The target is the addiction module toxin RelE from Candidatus Jorgensenbacteria.

Target sequence: MWSLFLTSAAEADFKKLDKTFYQRILSRLEWFQDNFDNITPLPLGGEWRDYFKLRIGDLRIIYKIQWEKNTIIVYAIGRRDKIYKKKSK

Starting nanobody, numbered sequentially along the chain: QVQLVESGGGLVQAGGSLRLSCAASGSTGNIARMGWYRQAPGKQRELVAAITLFGKIKYADSVKGRFTLSRDNAKNTVYLQMNSLKPEDTAVYYCNVKQLDDYWGQGTQVTVSS

Structure prediction before any mutation:
Amino acid sequence: MWSLFLTSAAEADFKKLDKTFYQRILSRLEWFQDNFDNITPLPLGGEWRDYFKLRIGDLRIIYKIQWEKNTIIVYAIGRRDKIYKKKSK
Amino acid sequence: QVQLVESGGGLVQAGGSLRLSCAASGSTGNIARMGWYRQAPGKQRELVAAITLFGKIKYADSVKGRFTLSRDNAKNTVYLQMNSLKPEDTAVYYCNVKQLDDYWGQGTQVTVSS
């Protein structure tokens, strides 16, 4: 069973978003968790090497995968035109 | 660190009911999953019921319709109402909280006599 974990930074990112996005993001993340075995992760490069992205309209979710623990770790949530300018943690 | 306090186990006759509770304390932010697993002698630990980050509850097929998981978010507590108990439900029941790592309670014995 895959579990999805939000870092404190990702949780803060989520709370900063317009509340009209909340249900759509939560529904998409739940689907992503439940279907992860059938999803090909989309890798990022540069300072985001070893990270992956999930697309939700104009929003992006940046994550890592712990395969041995079946855990998806969400590191950042934001608009595509701004999110990649953040430093990875 | 997360500390887990379980209660509510015991001995009950088949057809009976028990209610387990598990309270989490300590660094309880960012919980990915919380719920109950069980382990019978000579068997591997198996999921009984868990609630995810999204509020959905997953049950093992063997307990569906008989067990009900609920959560009090204000107290970081989950409850497992176990109805129509069968001898095959006999096991040690473990509370589980998953953040990045898994945290486990000490276990509480549930024994269902025929």
């Amino acid at each position: 069973m895959w579990s999805l974990f939000l870092t404190s930074a990702a949780e803060a990112d989520f709370k900063k978003l317009d509340k009209t996005f909340y249900q759509r993001i939560l529904s998409r993340l739940e689907w992503f968790q439940d279907n992860f075995d059938n999803i090909t992760p989309l890798p990022l490069g540069g300072e985001w090497r070893d990270y992956f992205k999930l697309r939700i309209g104009d929003l992006r979710i940046i994550y890592k995968i712990q395969w041995e623990k079946n855990t998806i770790i969400v590191y950042a949530i934001g608009r595509r035109d701004k999110i990649y300018k953040k430093k990875s943690k | 660190q997360v500390q887990l306090v379980e209660s509510g186990g015991g001995l009950v006759q088949a057809g009976g009911s028990l209610r387990l509770s598990c309270a989490a304390s300590g660094s309880t932010g960012n919980i990915a999953r919380m719920g109950w697993y069980r382990q019978a002698p000579g068997k591997q630990r198996e999921l009984v019921a868990a609630i995810t980050l999204f509020g959905k509850i997953k049950y093992a097929d063997s307990v569906k319709g008989r067990f009900t998981l609920s959560r009090d978010n204000a107290k970081n507590t989950v409850y497992l109402q176990m109805n129509s108990l069968k001898p095959e439900d006999t096991a040690v029941y473990y509370c589980n909280v998953k953040q990045l790592d898994d945290y486990w309670g000490q276990g509480t014995q549930v024994t269902v006599s025929s």

Every structure and effect described here comes from a computed prediction of the interface, and none is measured.

## Variant 1: K58Y

Lys58, in the binder's CDR2, rests against target Met1. With tyrosine there, predicted binding is improved. Tyr58 keeps the Met1 contact and adds a hydrogen bond to target Asp34, so a ring tipped with a hydroxyl probably suits both neighbours. This variant becomes the template, the design that further swaps build on.

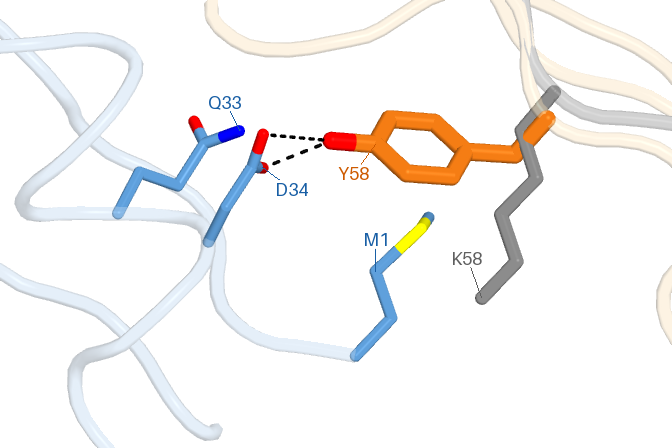
K58Y near target Met1, Gln33 and Asp34, with the old side chain gray, the new one orange and target residues blue. These views use one predicted model apiece and draw its polar contacts as dashes; the discussion ignores those that don't recur across predictions.

## Variant 2: N30E, Y58V

Binder Asn30 in CDR1 touches target Phe5 and hydrogen-bonds to Ser8, while Tyr58 engages target Met1 and Asp34. The pair of swaps is a large predicted loss. No reliable binding pose emerges, so the blame cannot be divided, although valine could not keep the tyrosine's hydrogen bond.

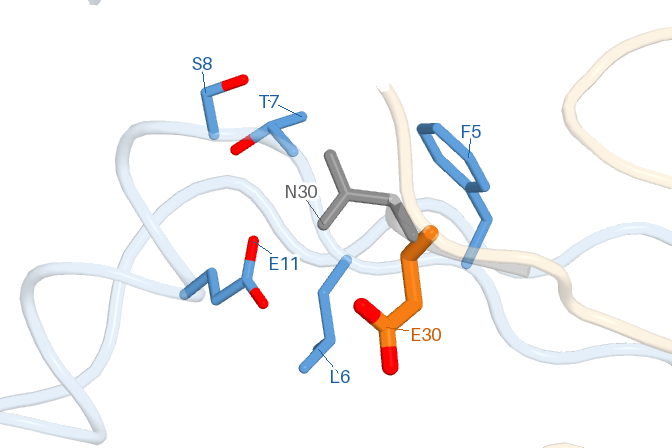
N30E beside target Phe5, Ser8 and Glu11.

## Variant 3: A32Y

Ala32 in CDR1 lies against target Phe5. Swapping it for tyrosine is predicted to be very damaging. The binder can no longer be placed with confidence, perhaps because a space that fits a methyl group cannot take a ring.

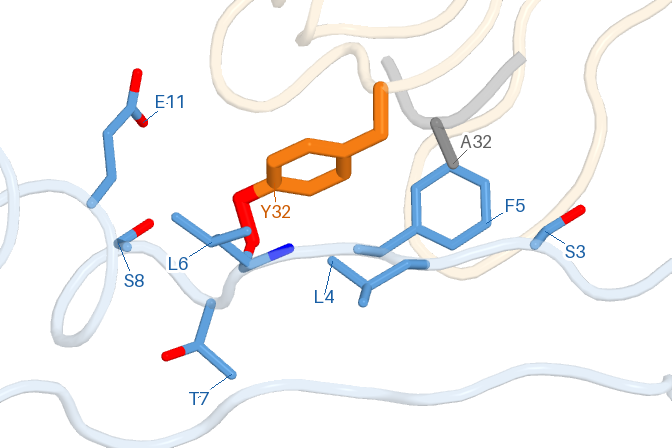
A32Y with target Ser3 through Ser8 and Glu11.

## Variant 4: A32W, F54T

Binder Ala32 meets target Phe5, and Phe54 in CDR2 sits among target Leu4, Leu26, Leu29, Glu30 and Gln33. This variant is a much poorer predicted binder, with no dependable pose. Tryptophan may crowd the strand carrying Phe5, and threonine may cover the leucines poorly.

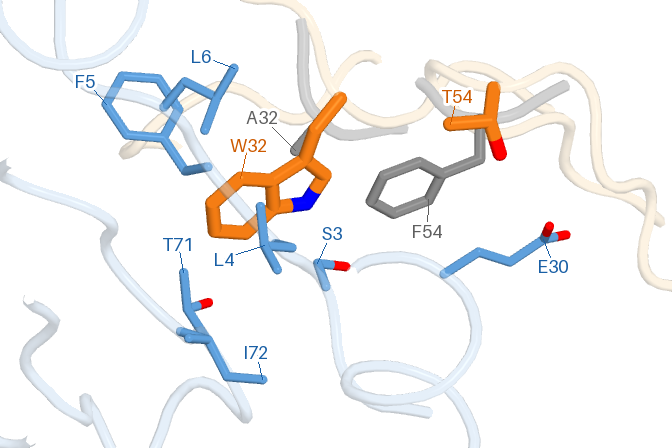
F54T and A32W overlaid on the template's pose, near target Leu4, Phe5 and Glu30.

## Variant 5: F54N, Q99I, L100W

Binder Phe54 covers the target's leucine patch. In CDR3, Gln99 and Leu100 both touch target Phe5, and Leu100 also reaches Ile73. Predicted affinity is far lower after these swaps, and the pose is uncertain. A polar amide among leucines is one plausible cause, and tryptophan's bulk is another.

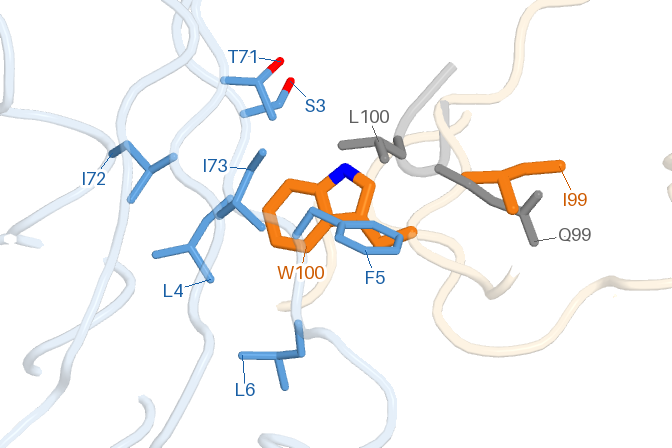
L100W and Q99I overlaid on the template's pose, near target Phe5, Thr71 and Ile73.

## Variant 6: L53W

Leu53 in CDR2 contacts target Leu4. With tryptophan, predicted binding is essentially unchanged, so the template keeps leucine. Trp53 hydrogen-bonds to the backbone of target Leu4 and touches Leu4, Leu6, Leu26 and Leu29, and binder Lys56 gains a salt bridge to target Glu30. However, binder Phe54 loses Leu4 and Leu29. The two rings seem to compete for one patch, which may cancel the benefit.

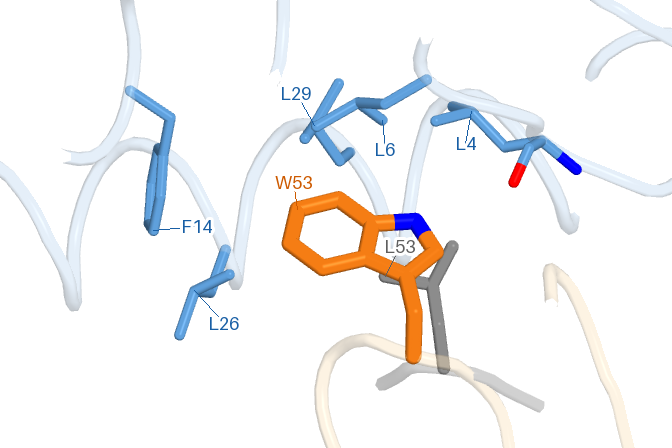
L53W among target Leu4, Leu6, Phe14, Leu26 and Leu29.

## Variant 7: Y58N

Binder Tyr58 leans on target Met1 and hydrogen-bonds to Asp34. Predicted binding is sharply reduced by asparagine. Asn58 only grazes Met1 and makes no bond to Asp34, suggesting that a polar group here needs enough reach to be useful.

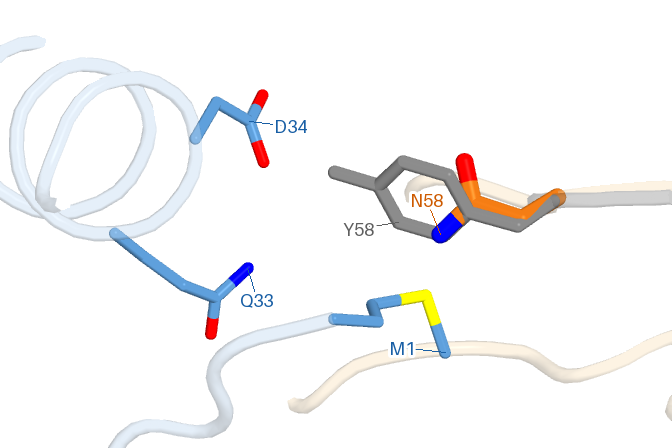
Y58N beside target Met1, Gln33 and Asp34.

## Variant 8: L53V, Q99K, L100I

Binder Leu53 touches target Leu4, Gln99 touches target Phe5, and Leu100 spans target Phe5 and Ile73. Together the swaps are a predicted gain, and all three enter the template.

Val53 only brushes Leu4 and Leu6, while Lys99 and Ile100 keep their predecessors' partners. Elsewhere, binder Asn30 gains a hydrogen bond to target Glu11, binder Lys98 gains one to the backbone of target Lys69, and binder Asp101 settles against that same lysine. Binder Phe54 loses target Gln33. The loops may be seating better overall, but no single swap can be credited.

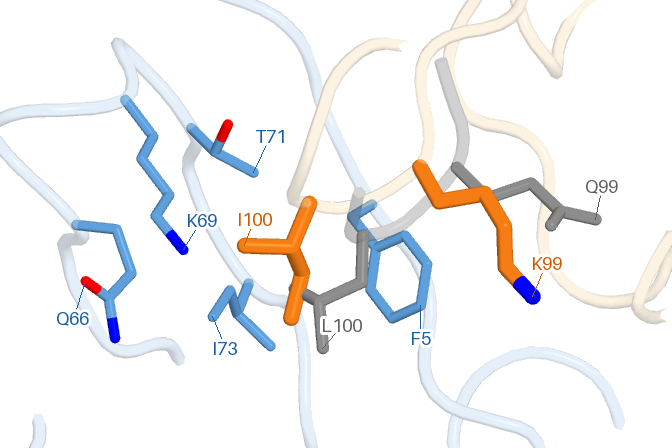
L100I and Q99K near target Phe5, Lys69 and Ile73.

## Variant 9: V53I, K98W

Binder Val53 is in light contact with target Leu4 and Leu6. Lys98 in CDR3 lies against target Ser3 and hydrogen-bonds to Thr71 and the Lys69 backbone. The result is a far poorer predicted binder with no trustworthy pose. Losing the lysine's bonding amine is a likely cause, though the isoleucine may contribute.

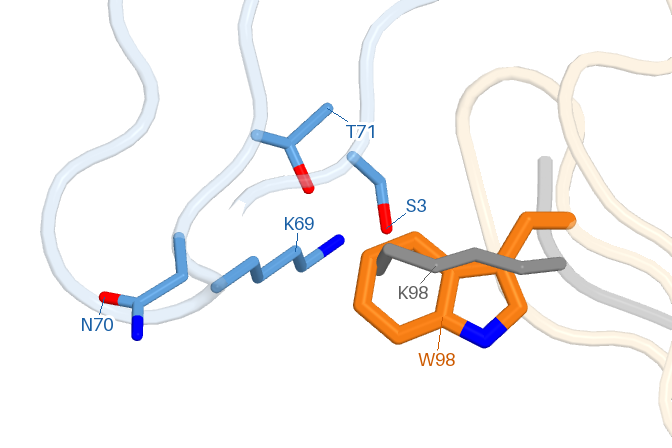
K98W with target Ser3, Lys69, Asn70 and Thr71.

## Variant 10: A32I, F54W, K56R

Binder Ala32 touches target Phe5, and Phe54 now contacts target Leu4, Leu26 and Leu29. Lys56 in CDR2 lies along target Glu30 and forms a salt bridge with Asp34. The combination is predicted to be severely damaging, leaving the pose unresolved. Every swap adds bulk, so crowding is a reasonable guess.

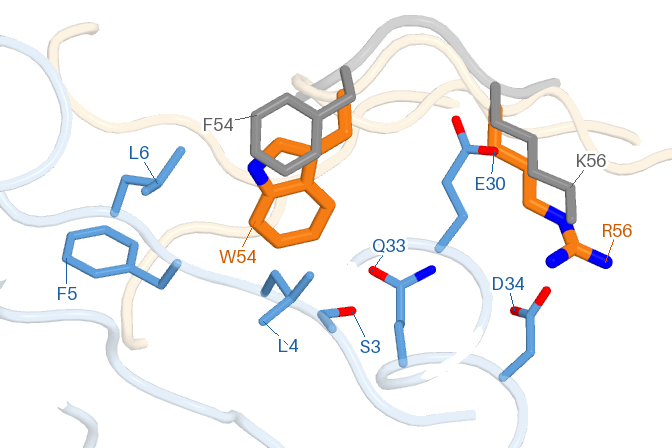
F54W and K56R overlaid on the template's pose, near target Leu4, Glu30, Gln33 and Asp34.

## Variant 11: K56H, K98F

Binder Lys56 pairs with target Asp34, and binder Lys98 bonds to target Thr71 and Lys69. Replacing both brings a large predicted loss. There is no reliable pose to inspect, but mostly neutral histidine is a weak salt-bridge partner, and a phenylalanine side chain cannot replace the hydrogen bonds. Either could matter.

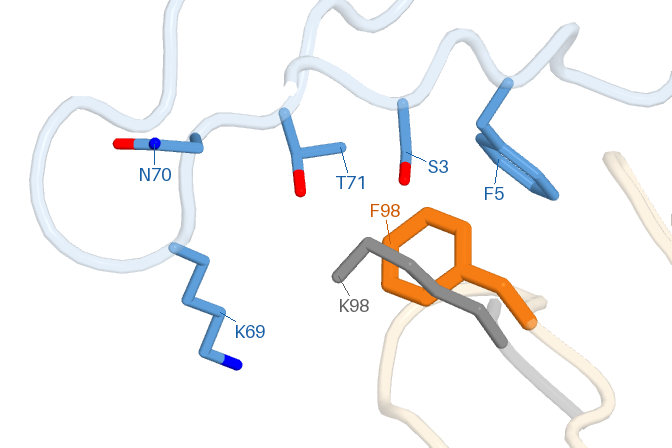
K98F near target Ser3, Phe5, Lys69 and Thr71.

## Variant 12: N30S

In this template, binder Asn30 touches target Phe5 and hydrogen-bonds to Ser8, Glu11 and the Leu6 backbone. With serine alone, predicted affinity is much lower and the binder's placement is uncertain. Asparagine's amide can donate and accept hydrogen bonds across a span that a short hydroxyl probably cannot cover.

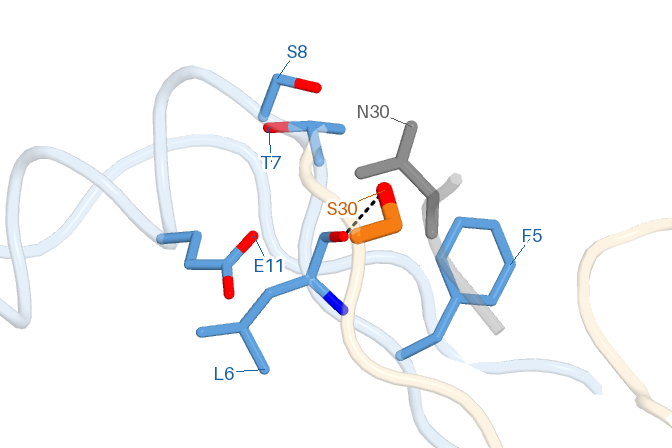
N30S beside target Phe5, Leu6, Ser8 and Glu11.

## Variant 13: T52S, F54L

Thr52 in CDR2 skims target Gln33, and binder Phe54 sits on target Leu4, Leu26 and Leu29. The pair is predicted to be advantageous, and both swaps join the template.

Ser52 remains marginal at Gln33. Leu54 contacts target Leu26, Leu29 and Glu30, while binder Val53 now closes on Leu4. Smaller side chains may let CDR2 fit the patch more snugly, though the two swaps are not tested separately.

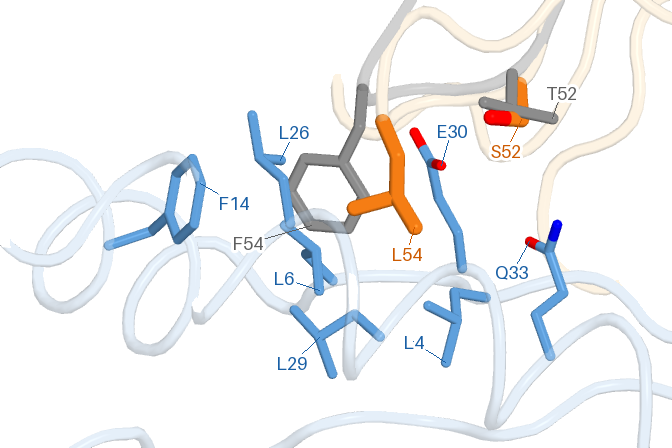
F54L and T52S near target Leu4, Leu26, Leu29, Glu30 and Gln33.

## Variant 14: N30Y, A32M, I100E

Binder Asn30, Ala32 and Ile100 all touch target Phe5. Asn30 also bonds to target Glu11 and the Leu6 backbone, and Ile100 reaches target Ile73. Predicted binding is greatly reduced, and the pose shifts.

Tyr30 now meets target Glu11 and Phe14, with a backbone hydrogen bond to Glu11. Met32 moves to target Leu4 and Leu29, and Glu100 keeps Phe5 but loses Ile73. Binder Val53 loses its leucine contacts and Leu54 loses target Leu29. New contacts, including a hydrogen bond from binder Ser52 to target Glu30, apparently cannot repay the disturbed hydrophobic packing.

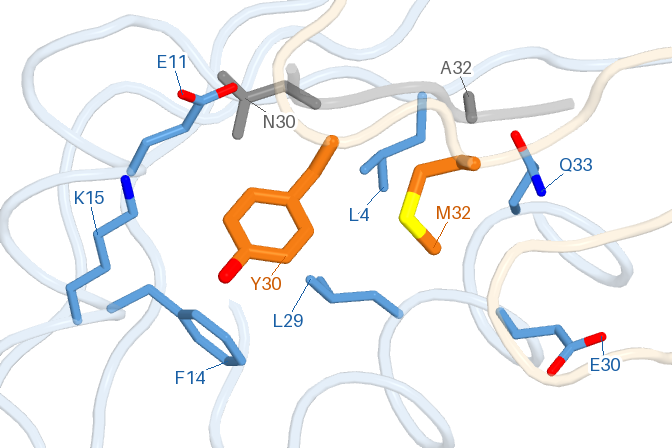
N30Y and A32M near target Leu4, Glu11, Phe14 and Leu29, with the template overlaid on the variant's pose.

## Variant 15: L54N

Binder Leu54 nestles against target Leu26, Leu29 and Glu30. Asparagine gives a large predicted loss and no convincing pose. The two side chains are similar in size, which points to polarity as the problem on this greasy patch.

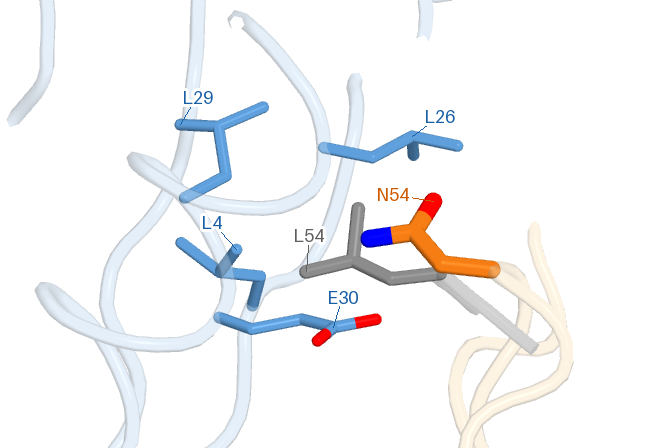
L54N overlaid on the template's pose, among target Leu4, Leu26, Leu29 and Glu30.

## Variant 16: N30H, A32I

Binder Asn30 and Ala32 both contact target Phe5, with Asn30 also bonded to target Leu6 and Glu11. This variant is a much poorer predicted binder, and its pose is unsettled. Histidine may miss the amide's bonding geometry, and branched isoleucine may not fit the alanine's space.

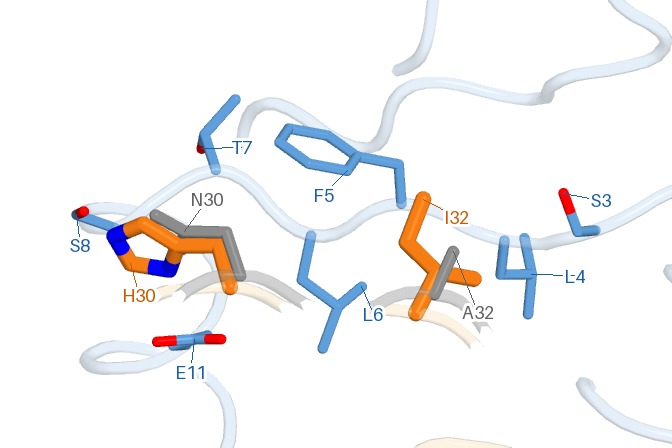
N30H and A32I overlaid on the template's pose, near target Phe5, Leu6 and Glu11.

## What the predictions favor

The best design is variant 13, a far better predicted binder than the start, with a confidently modelled interface. It carries T52S, L53V, F54L, K58Y, Q99K and L100I.

Final sequence: QVQLVESGGGLVQAGGSLRLSCAASGSTGNIARMGWYRQAPGKQRELVAAISVLGKIYYADSVKGRFTLSRDNAKNTVYLQMNSLKPEDTAVYYCNVKKIDDYWGQGTQVTVSS

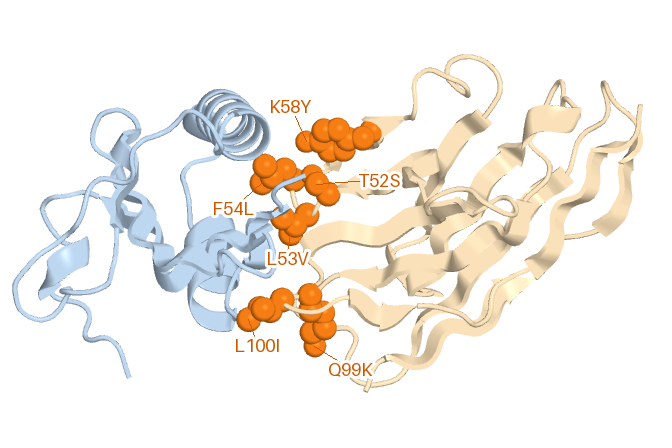
The final complex, with the target pale blue, the binder pale orange and side chains that differ from the start as orange spheres.

The predictions favor compact packing at two hydrophobic sites. Target Phe5 is surrounded by binder Asn30, Ala32, Lys99 and Ile100, with a small residue preferred at 32 and an aliphatic one at 100 also reaching target Ile73. The target's Leu4, Leu6, Leu26 and Leu29 are covered by modest nonpolar side chains at binder positions 53 and 54. Tryptophan at 53 is predicted to be tolerated, but its extra contacts bring no gain.

Around these sites, the favored polar residues have the reach and geometry to meet specific partners. Binder Asn30 bonds to target Leu6 and Glu11, and binder Tyr58 covers target Met1 while bonding to Gln33 and Asp34. Binder Lys56 pairs with target Asp34, Lys98 with target Thr71 and the Lys69 backbone, and Asp101 with target Lys69.

Single swaps argue against serine at binder position 30, tyrosine at 32, and asparagine at 54 or 58. Other bulky residues at 32 and replacements for Lys56 or Lys98 also accompany large predicted losses, though only in combinations, so those warnings are less certain.